Substitutions in a minibinder against tRNA 5-methylaminomethyl-2-thiouridine synthase

The target was tRNA 5-methylaminomethyl-2-thiouridine synthase from Bradyrhizobium.

Target sequence: MPRYYFHFEGQQPHTDTTGESLLDDEAAWREAVRLSRDVEHALRPGDSWTLSVFDGTEPVFVLAMVTRRFR

Starting binder sequence: QRRPLTKEEIAELAAEYGVSVDAAPLPGEDPGEEYVLFRILLGDQPTPAAEEFLDRLEEAARERGMSPLEVVERLRQ

All structures and effects on binding described here were computed, and none was measured.

Trial 1. L42M ranked level with the starting design, which remained the incumbent. Leu42, in the binder's second strand, made a backbone hydrogen bond with target Val62 and rested against that residue. Methionine kept both interactions, so the two hydrophobic side chains appeared interchangeable here.

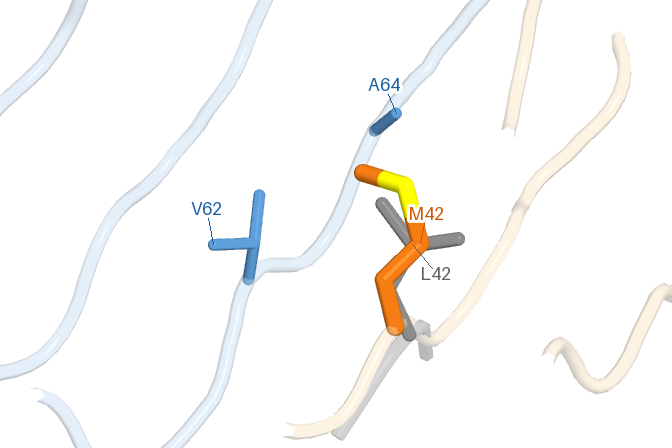
L42M, with the old side chain in gray, the new one in orange, and target Val62 and Ala64 in blue. Dashes in these pictures mark polar contacts in a single prediction; the description keeps to bonds found in a majority of the models.

Trial 2. Y35R/E51K/E58D ranked far lower than the incumbent. Binder Tyr35, also in the second strand, had lain against target Pro45, Arg68 and Arg69, while Glu51 and Glu58 in the binder's second helix had formed salt bridges with target Arg68. The variant could not be placed reliably. Two new positive charges near these arginines, together with a shortened acid, plausibly spoiled the charge match, although no substitution was isolated.

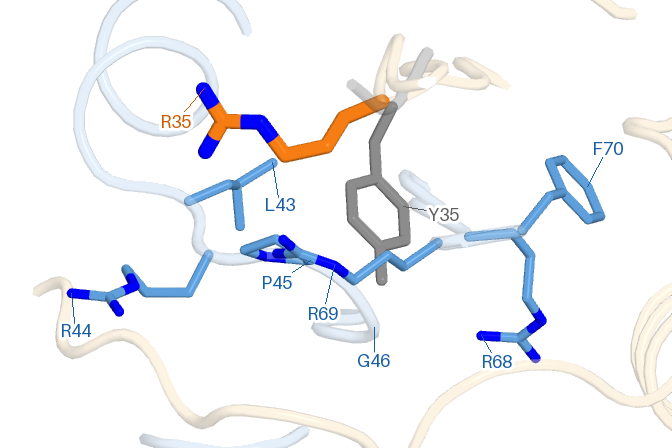
Y35R with target Leu43, Arg44, Pro45, Gly46, Arg68, Arg69 and Phe70.

Trial 3. Y35D/I40M/G43M was much less likely to bind, by the model, and gave no dependable complex. In the incumbent, Ile40 had hydrogen-bonded through its backbone to target Ala64, and the loop residue Gly43 had only grazed target Phe61 and Val62. Exchanging the broad ring of binder Tyr35 for a small acid seemed the likeliest cause, but either methionine could have contributed.

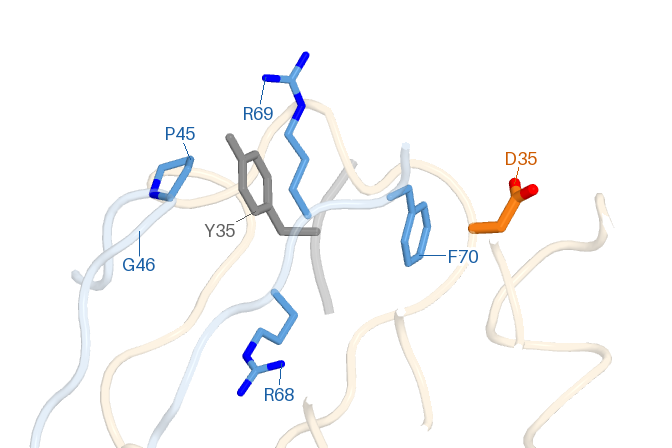
Y35D laid onto the earlier design's pose, with target Pro45, Gly46, Arg68, Arg69 and Phe70.

Trial 4. E12R/I40V/G43E left the ranking essentially unchanged and was not kept. Binder position 12, in the first helix, had no lasting contact with the target with either charge. Binder Val40 preserved the backbone bond to target Ala64, and binder Glu43 merely brushed target Val60 and Phe61. The interface had changed little, in keeping with the result.

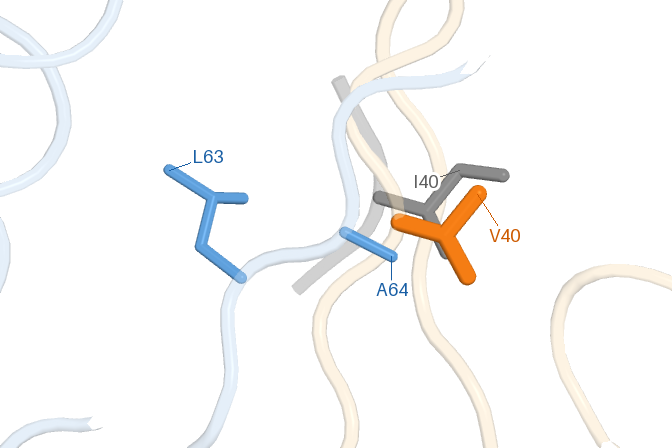
I40V beside target Leu63 and Ala64.

Trial 5. By the score, E33D/L42K/P68T was inferior to the incumbent. Glu33, in a binder loop, had leaned on target Arg69 and formed a salt bridge with it, whereas the shorter aspartate held no stable contact. Binder Lys42 kept the backbone bond to target Val62 but lost the packing against it. In the binder's third helix, Thr68 still met target Phe70, as proline had. Either the shorter reach at 33 or the charge at 42 could have explained the decline.

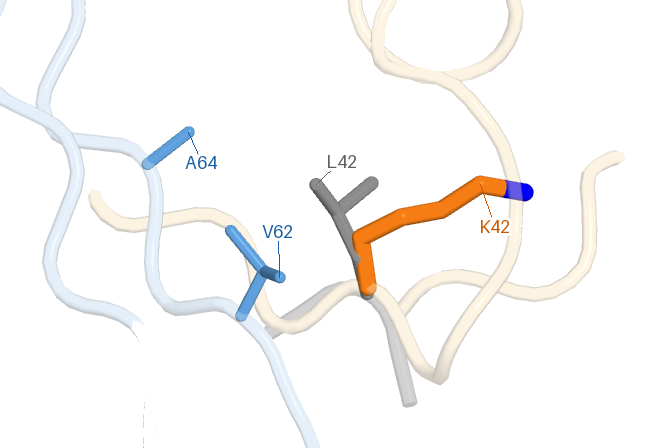
L42K near target Val62 and Ala64.

Trial 6. Y35W/V36Y/L54Q ranked far below the incumbent, and its binding arrangement was left uncertain. Binder Val36 had paired with the backbone of target Arg68, and Leu54, in the binder's second helix, had sat against target Val66 and Arg68. The variant enlarged two adjacent strand residues and made a hydrophobic contact polar, and these effects could not be separated.

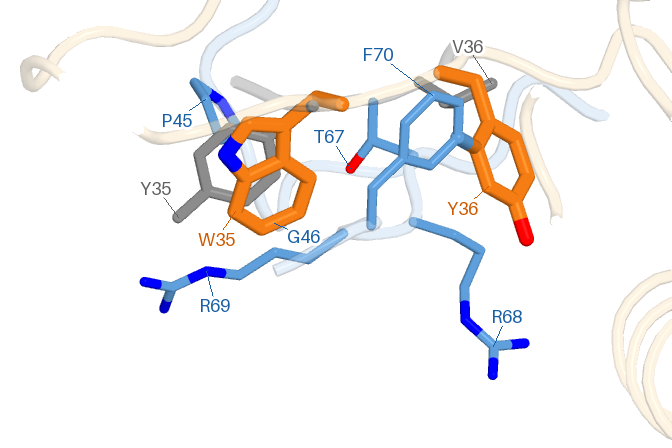
Y35W/V36Y with target Pro45, Gly46, Thr67, Arg68, Arg69 and Phe70.

Trial 7. L54W alone made binding much less likely, by the model. No trustworthy placement emerged, so the contacts of tryptophan were unknown. Binder Leu54 had fitted against target Val66 and Arg68, and the indole was probably too bulky for that space. With the glutamine of trial 6 as weaker evidence, this suggested a need for a nonpolar side chain of moderate size.

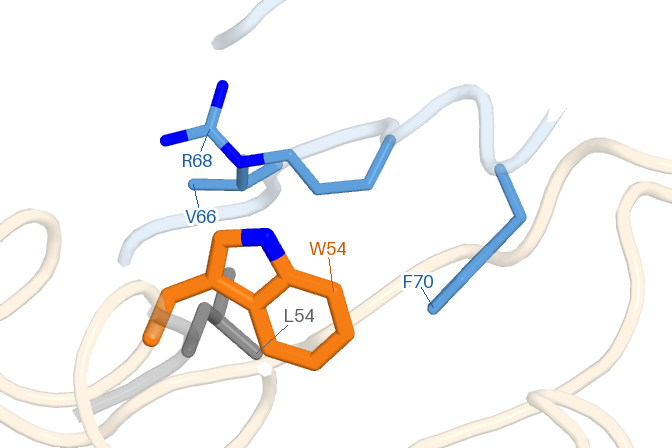
L54W with target Val66, Arg68 and Phe70.

Trial 8. I40V, now on its own, roughly tied with the incumbent and was not carried forward. The bond from binder position 40 to target Ala64 ran between backbones and survived the loss of a methyl group. Both side chains are beta-branched and suit a strand, which likely explained the tolerance.

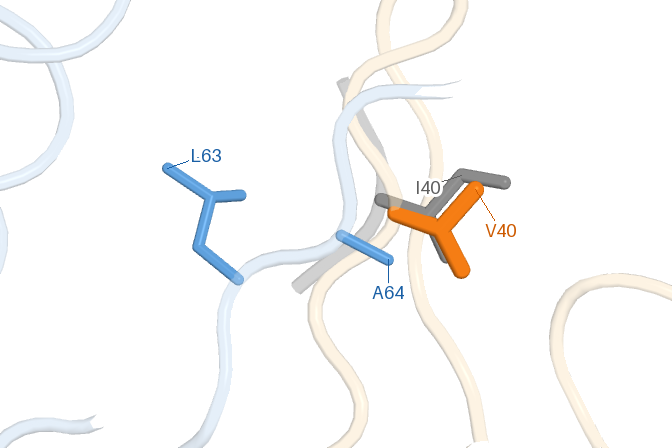
I40V with target Leu63 and Ala64.

Trial 9. Y35W ranked higher and became the incumbent. Binder Trp35 retained the contacts of tyrosine with target Pro45, Arg68 and Arg69 and added target Gly46 and Thr67. The larger ring apparently covered more of the surface where the target's loop meets its last strand. The collapse in trial 6 therefore pointed to V36Y, L54Q or the combination, rather than to this tryptophan alone.

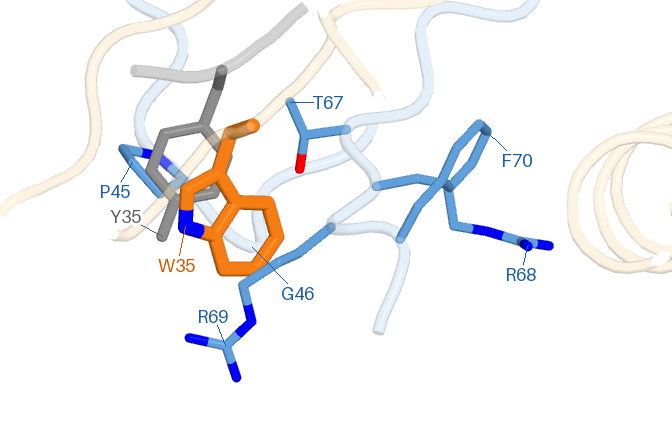
Y35W with target Pro45, Gly46, Thr67, Arg68, Arg69 and Phe70.

Trial 10. W35L was inferior by the score to the new incumbent. Binder Leu35 reached only target Pro45 and Arg69. Elsewhere, binder Leu26 came away from target Pro45 and Thr67, and binder Val71 from target Phe70. Hydrogen bonds appeared between the backbones of binder Glu34 and target Phe70, and from binder Arg39 to target Ser36, but evidently did not compensate. Hydrophobicity without the ring's breadth seemed insufficient.

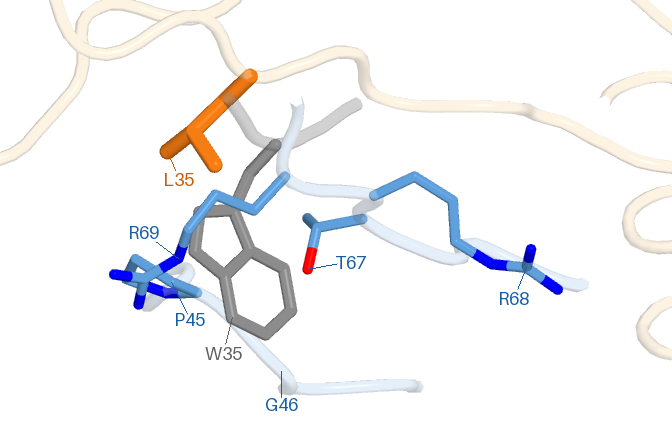
W35L with target Pro45, Gly46, Thr67, Arg68 and Arg69.

Trial 11. W35Q ranked lower, and the incumbent kept Trp35. Glutamine touched only target Pro45, and binder Leu26 lost its own contact with that proline. A narrow polar side chain, like the aliphatic one before it, appeared unable to replace a wide aromatic face.

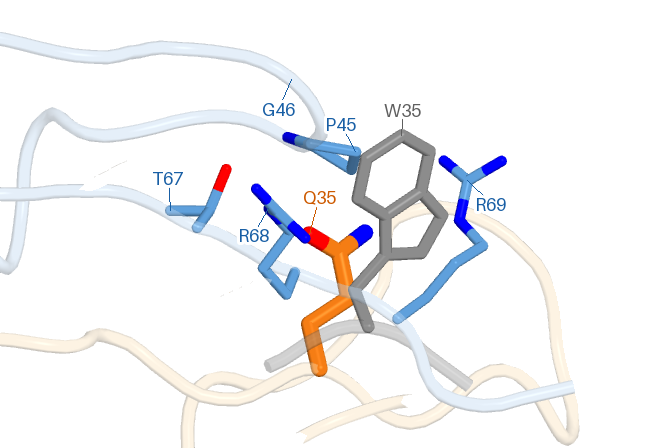
W35Q with target Pro45, Gly46, Thr67, Arg68 and Arg69.

Trial 12. The model rated L26M/L41P/G43P less likely to bind than the incumbent. Met26, in the binder's first strand, added target Leu43 and Arg44 to the contacts of leucine. Binder Glu34 gained backbone bonds to target Phe70 and Arg71 and packed against the latter. However, binder Pro41 kept target Trp29 while losing target Phe61, and binder Leu42 no longer packed against target Val62. Binder position 43 stayed peripheral. The prolines may have distorted the end of the strand enough to outweigh the gains, though neither was tested alone.

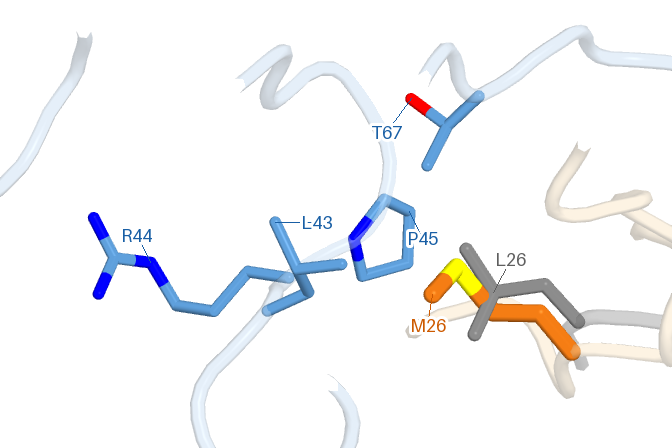
L26M with target Leu43, Arg44, Pro45 and Thr67.

Trial 13. E34Y/L37P/E51Q was far inferior by the score and yielded no reliable bound structure. In the incumbent, Glu34 had only skimmed the target, Leu37 had rested on target Glu40, Leu43 and Met65, and Glu51 had held target Arg68 by a salt bridge and a backbone hydrogen bond. Proline lacks an amide hydrogen and fits poorly in the middle of a strand, making L37P a likely cause, but the lost charge at binder position 51 could also have mattered.

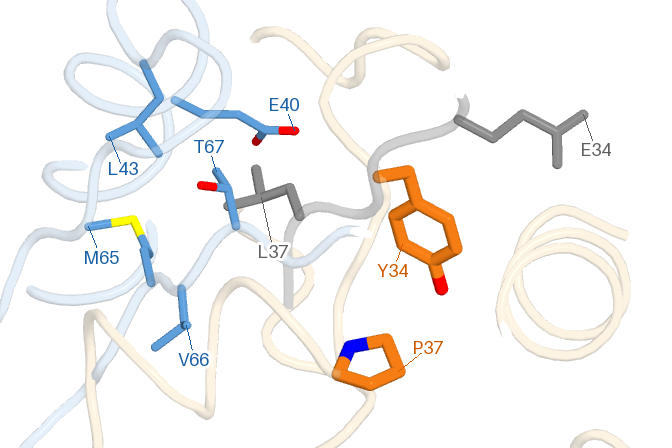
E34Y/L37P laid onto the earlier design's pose, with target Glu40, Leu43, Met65, Val66 and Thr67.

Trial 14. L42M/G43K/P68A was superior by the score, and all three substitutions entered the incumbent. Binder Met42 kept the backbone bond and packing with target Val62, binder Lys43 only grazed target Val60 and Phe61, and binder Ala68 still met target Phe70. Binder Arg39 and Leu57 gained packing against target Met65 and Phe70, respectively, while binder Leu37 lost target Leu43 and binder Val71 lost target Phe70. These exchanges did not clearly explain the gain. L42M had been neutral in trial 1, which hinted at the other two substitutions or a joint effect.

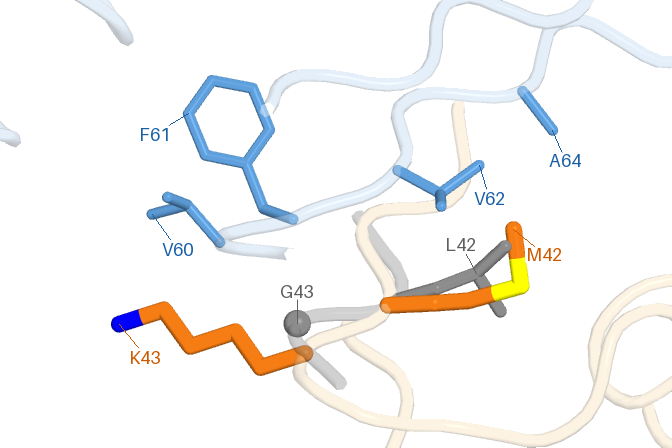
L42M/G43K with target Val60, Phe61, Val62 and Ala64.

Trial 15. With E58Q the design was more likely to bind, by the model, and replaced the incumbent. Binder Glu58 had formed a salt bridge with target Arg68, touched target Phe70 and hydrogen-bonded to the backbone of target Arg71. Glutamine instead hydrogen-bonded to target Arg68, packed against it and target Phe70, and bonded to the backbone of target Arg69. Binder Glu34 gained backbone bonds with target Phe70 and Arg71 and packing against the latter, while binder Leu57 and Ala61 left target Phe70. An amide can both donate and accept hydrogen bonds, and this, with the longer strand pairing, may have outweighed the lost salt bridge.

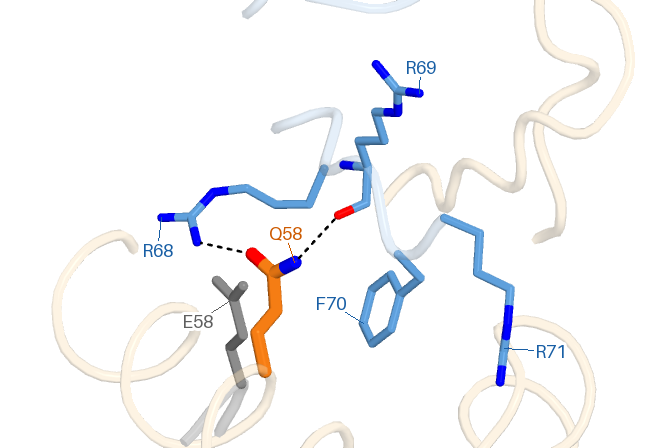
E58Q with target Arg68, Arg69, Phe70 and Arg71.

Trial 16. E29F ranked far lower than the incumbent and was dropped. Glu29, in a binder loop, had formed a salt bridge with target Arg44 and lain against target Pro45. With phenylalanine, the model could not settle on a complex. Loss of the charge pair was a plausible reason, although a bulky ring might also have disturbed the loop.

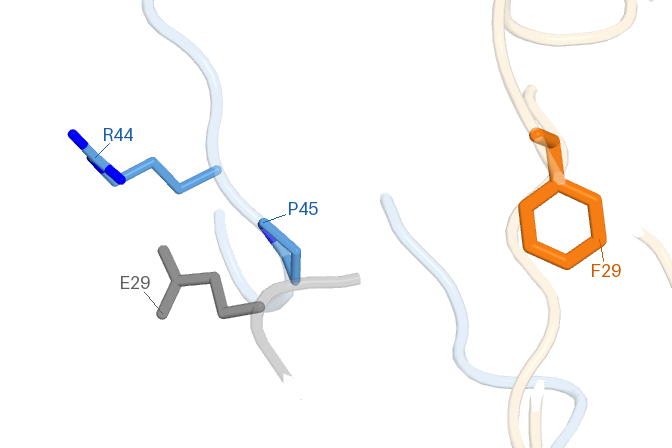
E29F laid onto the earlier design's pose, with target Arg44 and Pro45.

The best design overall came from trial 15. It carried Y35W/L42M/G43K/E58Q/P68A, ranked far higher than the start, and had a confidently predicted interface.

Final binder sequence: QRRPLTKEEIAELAAEYGVSVDAAPLPGEDPGEEWVLFRILMKDQPTPAAEEFLDRLQEAARERGMSALEVVERLRQ

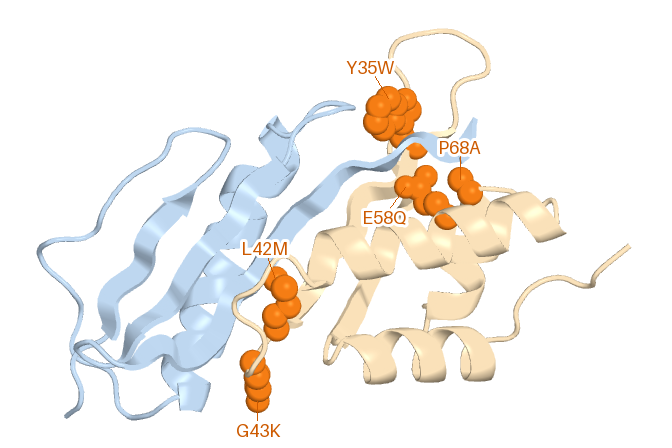
The final complex, with the target in pale blue, the binder in pale orange, and side chains that differ from the start as orange spheres.

The predictions favored a binder whose second strand paired with the target's last strand, through backbone bonds from binder positions 34, 36, 38, 40 and 42 to the stretch from target Val62 to Arg71. Along that binder strand, position 35 did best with a broad aromatic side chain, tryptophan ranking above tyrosine, leucine and glutamine. Position 40 accepted isoleucine or valine, and position 42 leucine or methionine. Binder Leu37, Phe38 and Leu41 supplied further nonpolar packing, and position 54 favored leucine against target Val66 and Arg68.

Around this core, the favored design met the target's arginines with acids: binder Glu29 at target Arg44, binder Glu34 at target Arg71, and binder Glu51 and Asp55 at target Arg68. Binder Arg39 in turn paired with target Glu40. At binder position 58, a neutral amide was preferred to another acid. Single substitutions argued against smaller side chains at binder position 35, tryptophan at 54 and phenylalanine at 29. Less certainly, because they came in combinations, the predictions also disfavored proline in the binder's pairing strand, lysine at 42, a shorter acid at 33 and loss of the negative charge at 51.